A tryptophan near the start of the chain stood out in this site on the SaV-like protein of an uncultured Caudovirales phage, with several side chains of a three-helix minibinder gathered around it. All structures and binding effects described here were computed, not measured.

Target sequence: MEPVSPSNFDEWKHHPVTKRLMKSLSNDREAMKEGLINGSFEDEAEVKGRCRAIAIILNLEYEDLFDPIQKKETSYE

Starting binder: MSKKEKEKEKELEKLLELWAKILRLIFRKFFKIGKKNAIDAKEAITKFAESAGEYGKKLKKIINKVFDEVEEEAKKKKQ

Backbone model:
């Protein structure tokens, strides 16, 4: 699979379907936070983990997809 | 199939290919944090796909395929 360019990432991020995903994730996270407050969940650790994962996805930037180790061309020797 | 339907199918395939590329990077990021974190991410995105009708069914297949591929990558690099 070819690498994802910054242009590919921007295309994906601004696509209407992706925006719907982000809104859906945001709504789900808010509902889960309310449920945690009300003690509505059997496995609170799982719900907290999902909330954390959603927060990472909602704040995702292109640079976050690549760490220094994956950029061997720019890595220090 | 009508011309309109063929054009929708082609655009859908392009978007799904883009999704596959992005999901691979997302799951790689999460697997570096931990397997549980990657599962949490997969489940969150899958919930969206399950509510997105016909498009969601196709997206769900891609989510599962890409997650399994990245999980295998993570196993090979585990030391």
């Amino acid at each position: 699979m070819e690498p994802v360019s910054p242009s590919n990432f921007d295309e994906w991020k601004h696509h209407p379907v992706t925006k719907r995903l982000m809104k859906s994730l945001s709504n789900d996270r808010e509902a889960m936070k309310e449920g945690l407050i009300n003690g509505s969940f059997e496995d609170e650790a799982e719900v907290k983990g999902r909330c954390r994962a959603i927060a990472i996805i909602l704040n995702l930037e292109y640079e976050d997809l690549f760490d220094p180790i994956q950029k061997k061309e720019t890595s220090y020797e | 199939m009508s011309k309109k339907e063929k054009e929708k199918e082609k655009e859908l395939e392009k978007l799904l290919e883009l999704w596959a590329k992005i999901l691979r990077l997302i799951f790689r990021k999460f697997f570096k944090i931990g397997k549980k974190n990657a599962i949490d991410a997969k489940e969150a995105i899958t919930k969206f796909a399950e509510s997105a009708g016909e498009y969601g069914k196709k997206l769900k297949k891609i989510i599962n395929k890409v997650f399994d591929e990245v999980e295998e990558e993570a196993k090979k690099k585990k030391q």

Binder helix 1 covered that tryptophan, Trp12, while helix 2 lay along the target's Ala53, Ile54 and Ile57. Each mutant was made from the best design so far, the parent sequence.

D40Y replaced a helix 2 aspartate that lay against target Gly49 and Arg50. With it in place, predicted binding rose, and the mutation was kept. Tyrosine held both contacts and reached target Glu46, which binder Glu43 no longer approached. A broader surface and less crowding of negative charges probably helped.

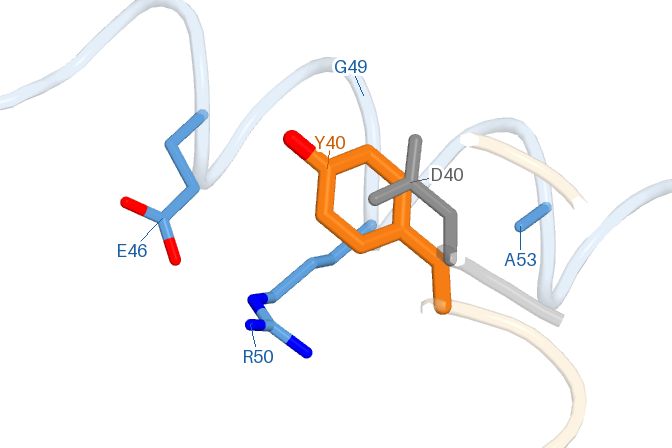
D40Y beside target Glu46, Gly49, Arg50 and Ala53, with the old side chain gray, the new one orange and target residues blue. Each close-up shows one of several predicted models, with close polar atoms joined by dashes; the discussion ignores those that don't recur across predictions.

K21S+F48Y+A52Q+Y55F changed a lysine on target Val4 and three residues around target Val17, Arg20 and Leu21. Relative to the parent sequence, the modelled association was essentially unaltered, and the set was dropped. Tyr48 hydrogen-bonded to the target's Val17 backbone while Ser21 nearly lost Val4, so gain and loss may have cancelled.

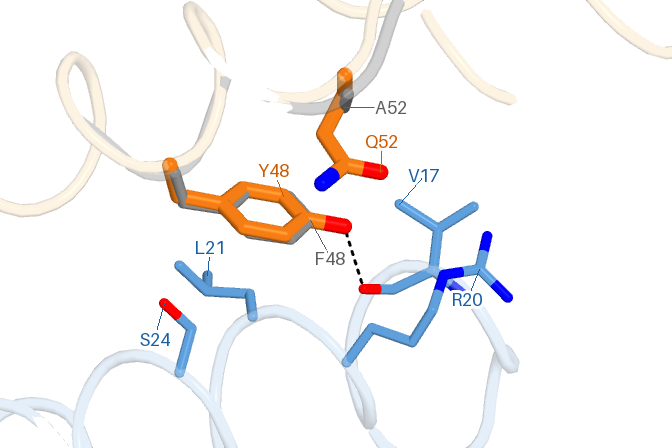
F48Y and A52Q with target Val17, Arg20, Leu21 and Ser24.

W19H+K21R+A52Q replaced a tryptophan resting on target Trp12, Thr18 and Leu21, the lysine on Val4 and an alanine grazing Arg20. Interestingly, predicted binding hardly moved, and the parent sequence stayed. His19 retained only Trp12, but hydrogen bonds perhaps compensated, from Arg21 to the target's Asn8 and Pro3 backbone, and from Gln52 to its Arg20.

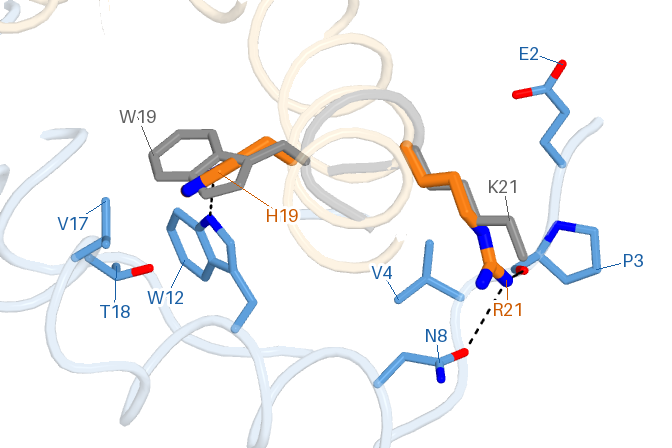
K21R and W19H with target Pro3, Val4, Asn8 and Trp12.

W19M+I22F+K47Y+F48D altered two neighbours of target Trp12, a lysine paired with target Asp28, and the phenylalanine on target Val17, Arg20 and Leu21. The computed outlook was neutral, and none was retained. Phe22 additionally reached target Asn8 and Leu65, possibly offsetting the reduced packing of Met19 and the placement of Asp48 near the like-charged Asp28.

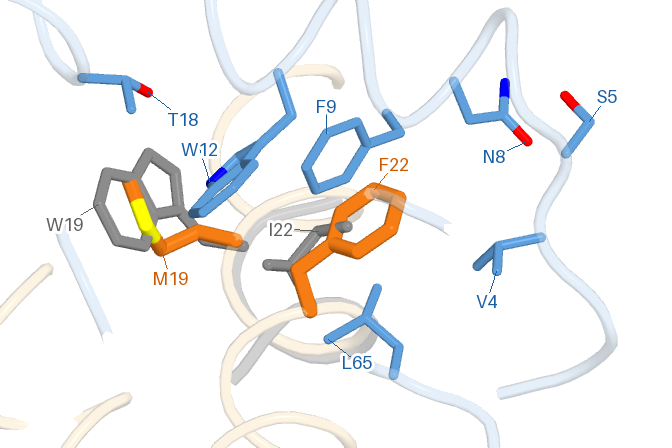
I22F and W19M among target Val4, Asn8, Phe9, Trp12 and Leu65.

I45F enlarged a helix 2 residue touching target Ile57. The predicted hold was neither tighter nor looser, so isoleucine stayed. The ring also reached target Leu21, suggesting room here but little reward for filling it.

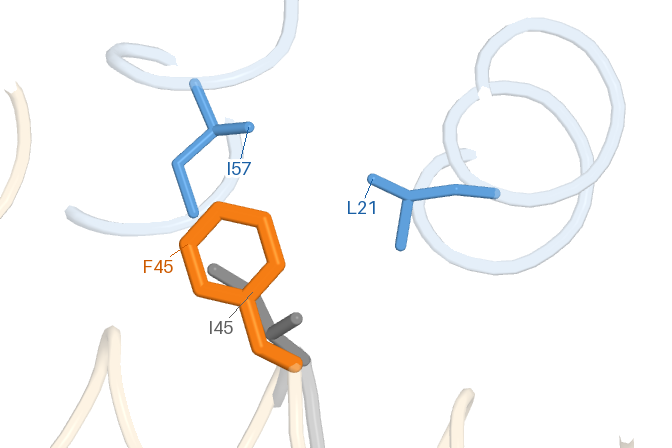
I45F with target Leu21 and Ile57.

L18M+F30M+A44L changed the leucine on target Asn8, Glu11 and Trp12, the phenylalanine on Ala53, Ile56 and Ile57, and the alanine on Ile54. The mutant showed a loss in predicted affinity and was discarded. Met18 shifted toward target Val4 and Phe9, Met30 kept the same partners, and Leu44 added target Leu25. Binder Tyr40 lost Glu46 and Gly49, perhaps because bulk at 44 nudged helix 2, though no mutation was isolated.

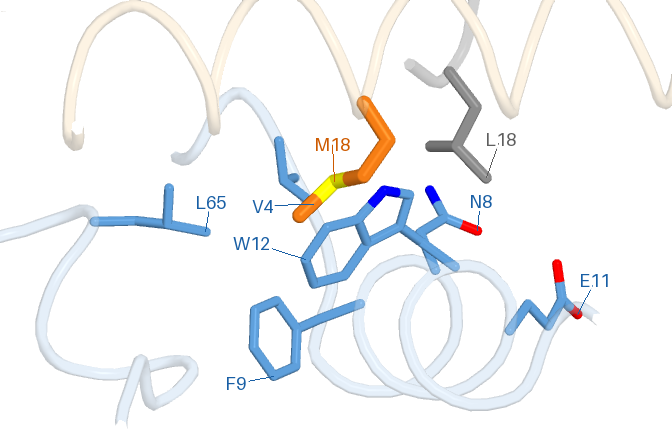
L18M with target Val4, Asn8, Phe9, Glu11 and Trp12.

I22L+I26T+A44W+F48L replaced two isoleucines against target Trp12, the alanine on Ile54 and the phenylalanine over Arg20 and Leu21. With these in place, computed binding fell sharply, and the parent sequence stood. The binder shifted on the target: Trp44 lay on target Ser24 and Leu25 instead of Ile54, Leu22 lost target Val4 and Phe9, and Thr26 lost Trp12. The large ring plausibly did not fit, although thinner helix 1 packing could matter as much.

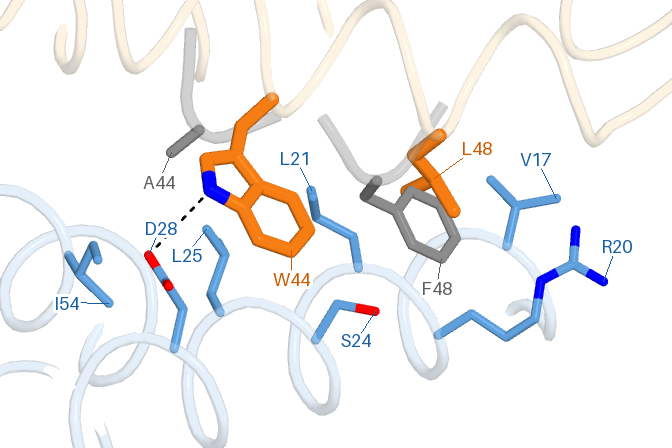
F48L and A44W with target Arg20, Leu21, Ser24, Leu25 and Ile54.

N37M replaced a helix 2 asparagine that only brushed target Gly49 and Ala53. Relative to the parent sequence, the predicted association was about the same, and the mutant was set aside. Methionine settled on target Arg52 and Ala53, apparently adding too little to matter alone.

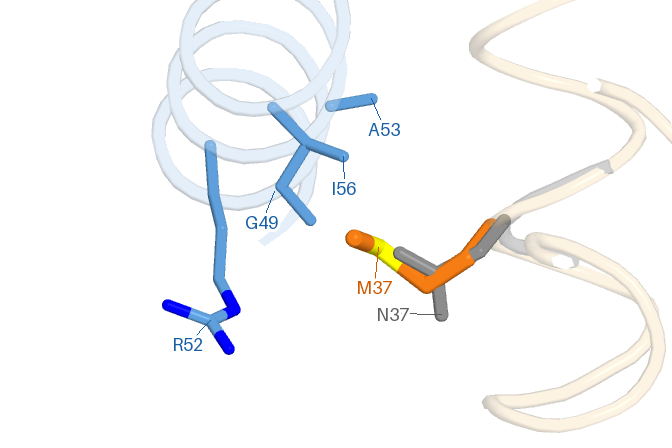
N37M near target Gly49, Arg52, Ala53 and Ile56.

L15Y+W19S+A41V+K47Y changed the leucine on target His15, the tryptophan on Trp12, Thr18 and Leu21, an alanine skimming Ala53 and Ile57, and the lysine paired with Asp28. Notably, modelled binding barely moved, and nothing was carried forward. Tyr15 spread over target Trp12, His15 and Val17 and hydrogen-bonded to Thr18, Ser19 hydrogen-bonded to Trp12, and Val41 met Ile57. Losing the salt bridge and the tryptophan's packing may have consumed those gains.

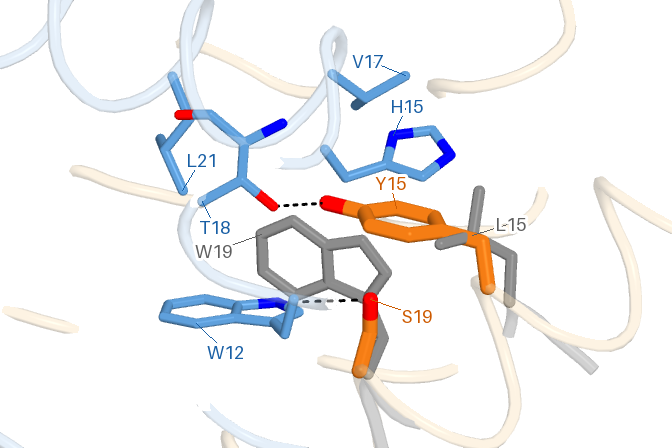
L15Y and W19S with target Trp12, His15, Val17, Thr18 and Leu21.

K32R+N37M+E43D+K77A revisited the asparagine near target Ala53 and changed the salt-bridge partners of target Asp67 and Arg50, plus a helix 3 lysine without lasting target contact. The predicted outlook was positive, and this became the parent sequence. Arg32 traded the salt bridge for packing against Asp67 and a hydrogen bond to the target's Leu65 backbone. Met37 again covered Arg52 and Ala53, Asp43 kept the Arg50 bridge, and Ala77 stayed off the interface. Since N37M alone had been neutral, Arg32 seemed a plausible contributor, though unproven.

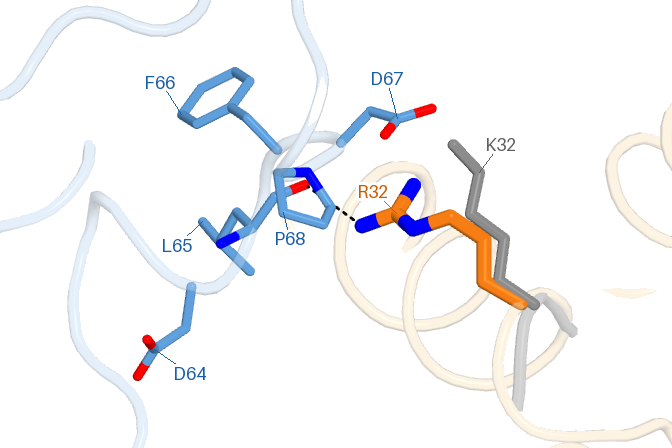
K32R beside target Asp64, Leu65, Phe66, Asp67 and Pro68.

A44D put a charge where alanine had rested on target Ile54. The modelled hold was looser, so alanine stayed. Aspartate sat against target Leu25 and Ile54, and binder Asp43 lost its bridge to Arg50. Stripping water from a carboxylate between hydrophobic side chains was probably costly.

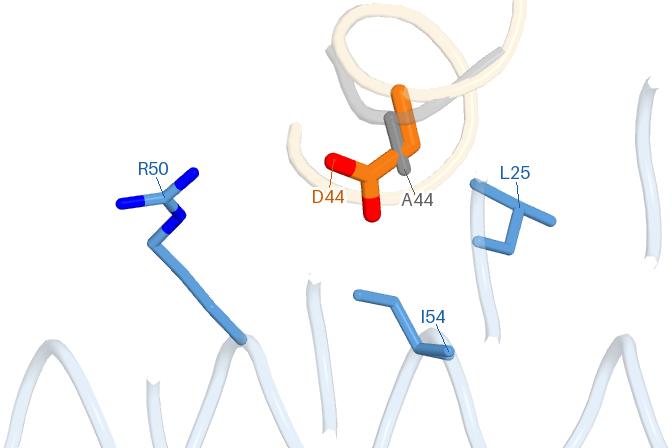
A44D with target Leu25, Arg50 and Ile54.

M37V shortened the side chain lying across target Arg52 and Ala53. The mutant showed no real change in computed affinity, and methionine remained. Valine touched only Ala53, again suggesting that the Arg52 contact counted for little.

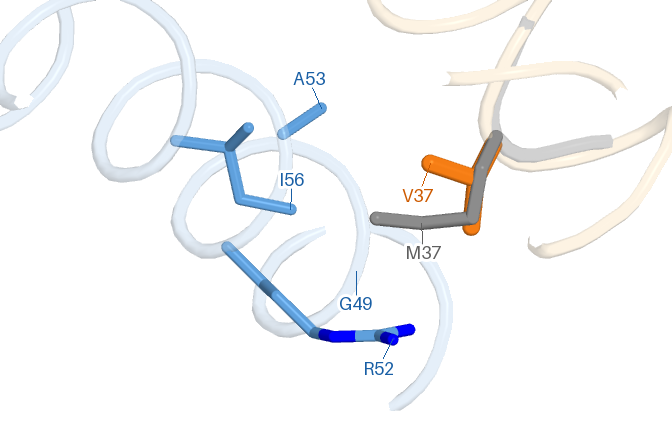
M37V near target Gly49, Arg52, Ala53 and Ile56.

L18Q+Y40A+A44T+K47A replaced the leucine beside target Trp12, the tyrosine over Glu46, Gly49 and Arg50, the alanine on Ile54 and the lysine on Asp28. With these in place, predicted binding dropped steeply, and all were discarded. Gln18 made only a hydrogen bond to target Glu11, Ala40 scarcely reached the target, Ala47 lost Asp28, and Thr44 pressed against target Leu25 and Ile54. Lost packing on both helices probably contributed, but the blame could not be divided.

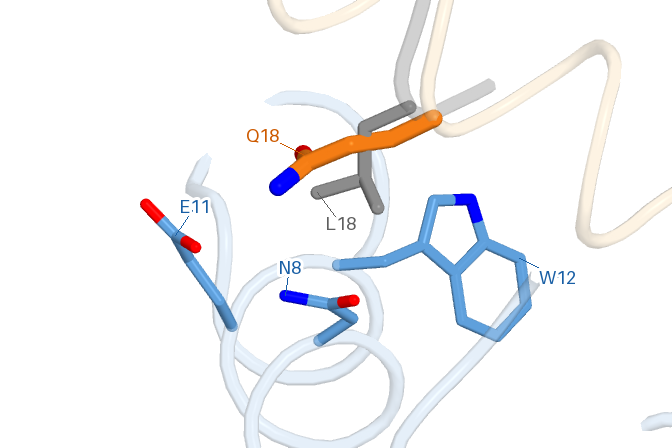
L18Q with target Asn8, Glu11 and Trp12.

L15F+W19H+Y55L changed the leucine on target His15, the tryptophan on Trp12, Thr18 and Leu21, and the helix 3 tyrosine on Val17. Relative to the parent sequence, it strengthened the predicted association and was adopted. Phe15 covered target Trp12, His15 and Val17, His19 both touched and hydrogen-bonded to Trp12, and Leu55 kept Val17. W19H and a ring at 15 had each appeared in neutral mutants, so the benefit may have depended on this combination.

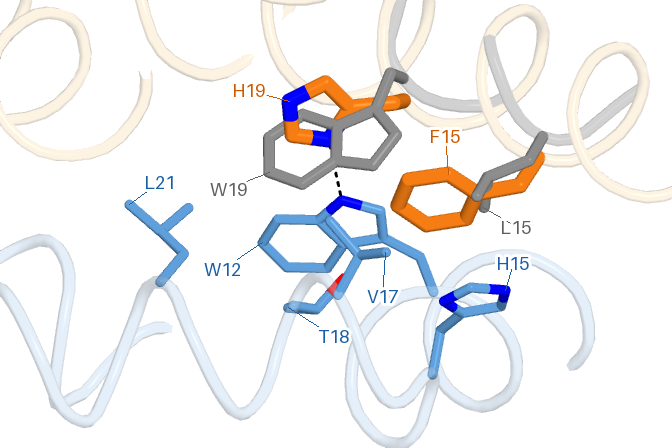
W19H and L15F with target Trp12, His15, Val17, Thr18 and Leu21.

I45V trimmed the isoleucine on target Ile57. It was instructive because computed binding stayed about level, leaving the parent sequence unchanged. Valine only grazed target Leu21 and Ile57. With phenylalanine also neutral, this position seemed tolerant of hydrophobic residues of different sizes.

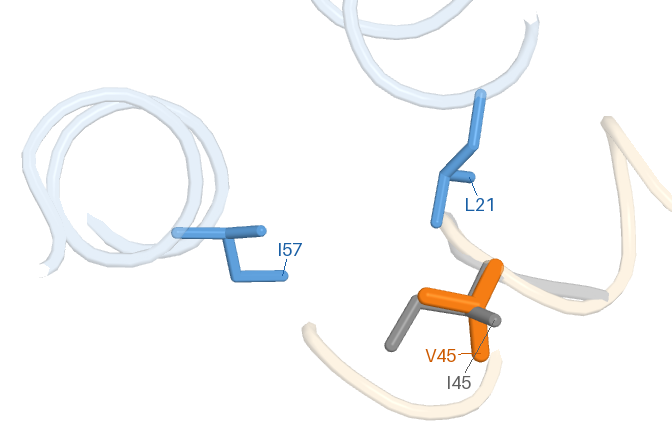
I45V with target Leu21 and Ile57.

Y40F removed the hydroxyl from the ring over target Glu46, Gly49 and Arg50. The predicted outlook was neutral, and tyrosine stayed. Phenylalanine made the same contacts, implying that the earlier gain at this position did not require the hydroxyl.

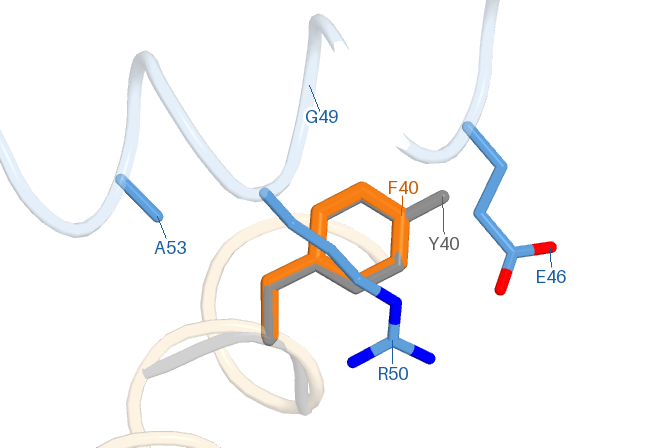
Y40F beside target Glu46, Gly49, Arg50 and Ala53.

F15K replaced the ring spanning target Trp12, His15 and Val17. The computed hold loosened, and phenylalanine was retained. Lysine kept His15 and formed a salt bridge with target Glu11, but left Trp12 and Val17, while binder His19 lost its hydrogen bond to Trp12. The ion pair apparently could not repay those losses.

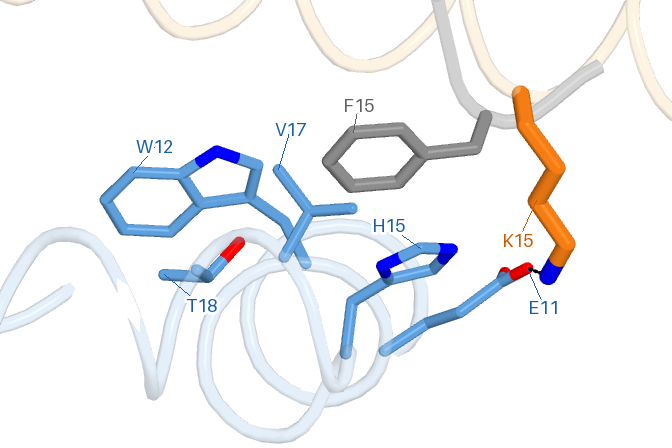
F15K with target Glu11, Trp12, His15, Val17 and Thr18.

The best design overall carried L15F+W19H+K32R+N37M+D40Y+E43D+Y55L+K77A. Its predicted binding was far better than that of the starting binder, and its interface was modelled with confidence.

Final binder: MSKKEKEKEKELEKFLELHAKILRLIFRKFFRIGKKMAIYAKDAITKFAESAGELGKKLKKIINKVFDEVEEEAKKAKQ

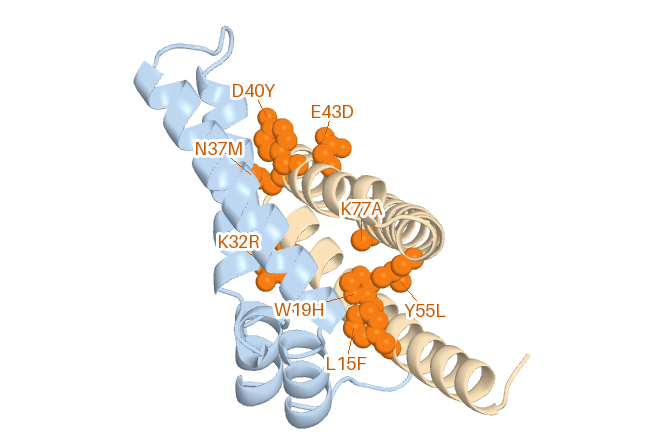
The final complex, with the target pale blue, the binder pale orange and side chains that differ from the start as orange spheres.

The predictions favored a binder that enclosed target Trp12, with an aromatic ring at binder position 15, hydrophobic residues at 18, 22 and 26, and, in that company, a hydrogen-bonding histidine at 19. On helix 2 they favored an aromatic ring at 40, over target Glu46, Gly49 and Arg50, and a small alanine at 44, facing Ile54. The best design also had phenylalanines at 30 and 48, arginine at 32 by the target's Leu65 backbone, and salt bridges from 43 and 47 to target Arg50 and Asp28, though none of these was tested alone. Positions 37 and 45 were forgiving. The predictions argued against trading the packing at 15, 18 or 40 for polar or tiny side chains, and against charge or bulk at 44, where every replacement fared worse, although only aspartate was tried by itself.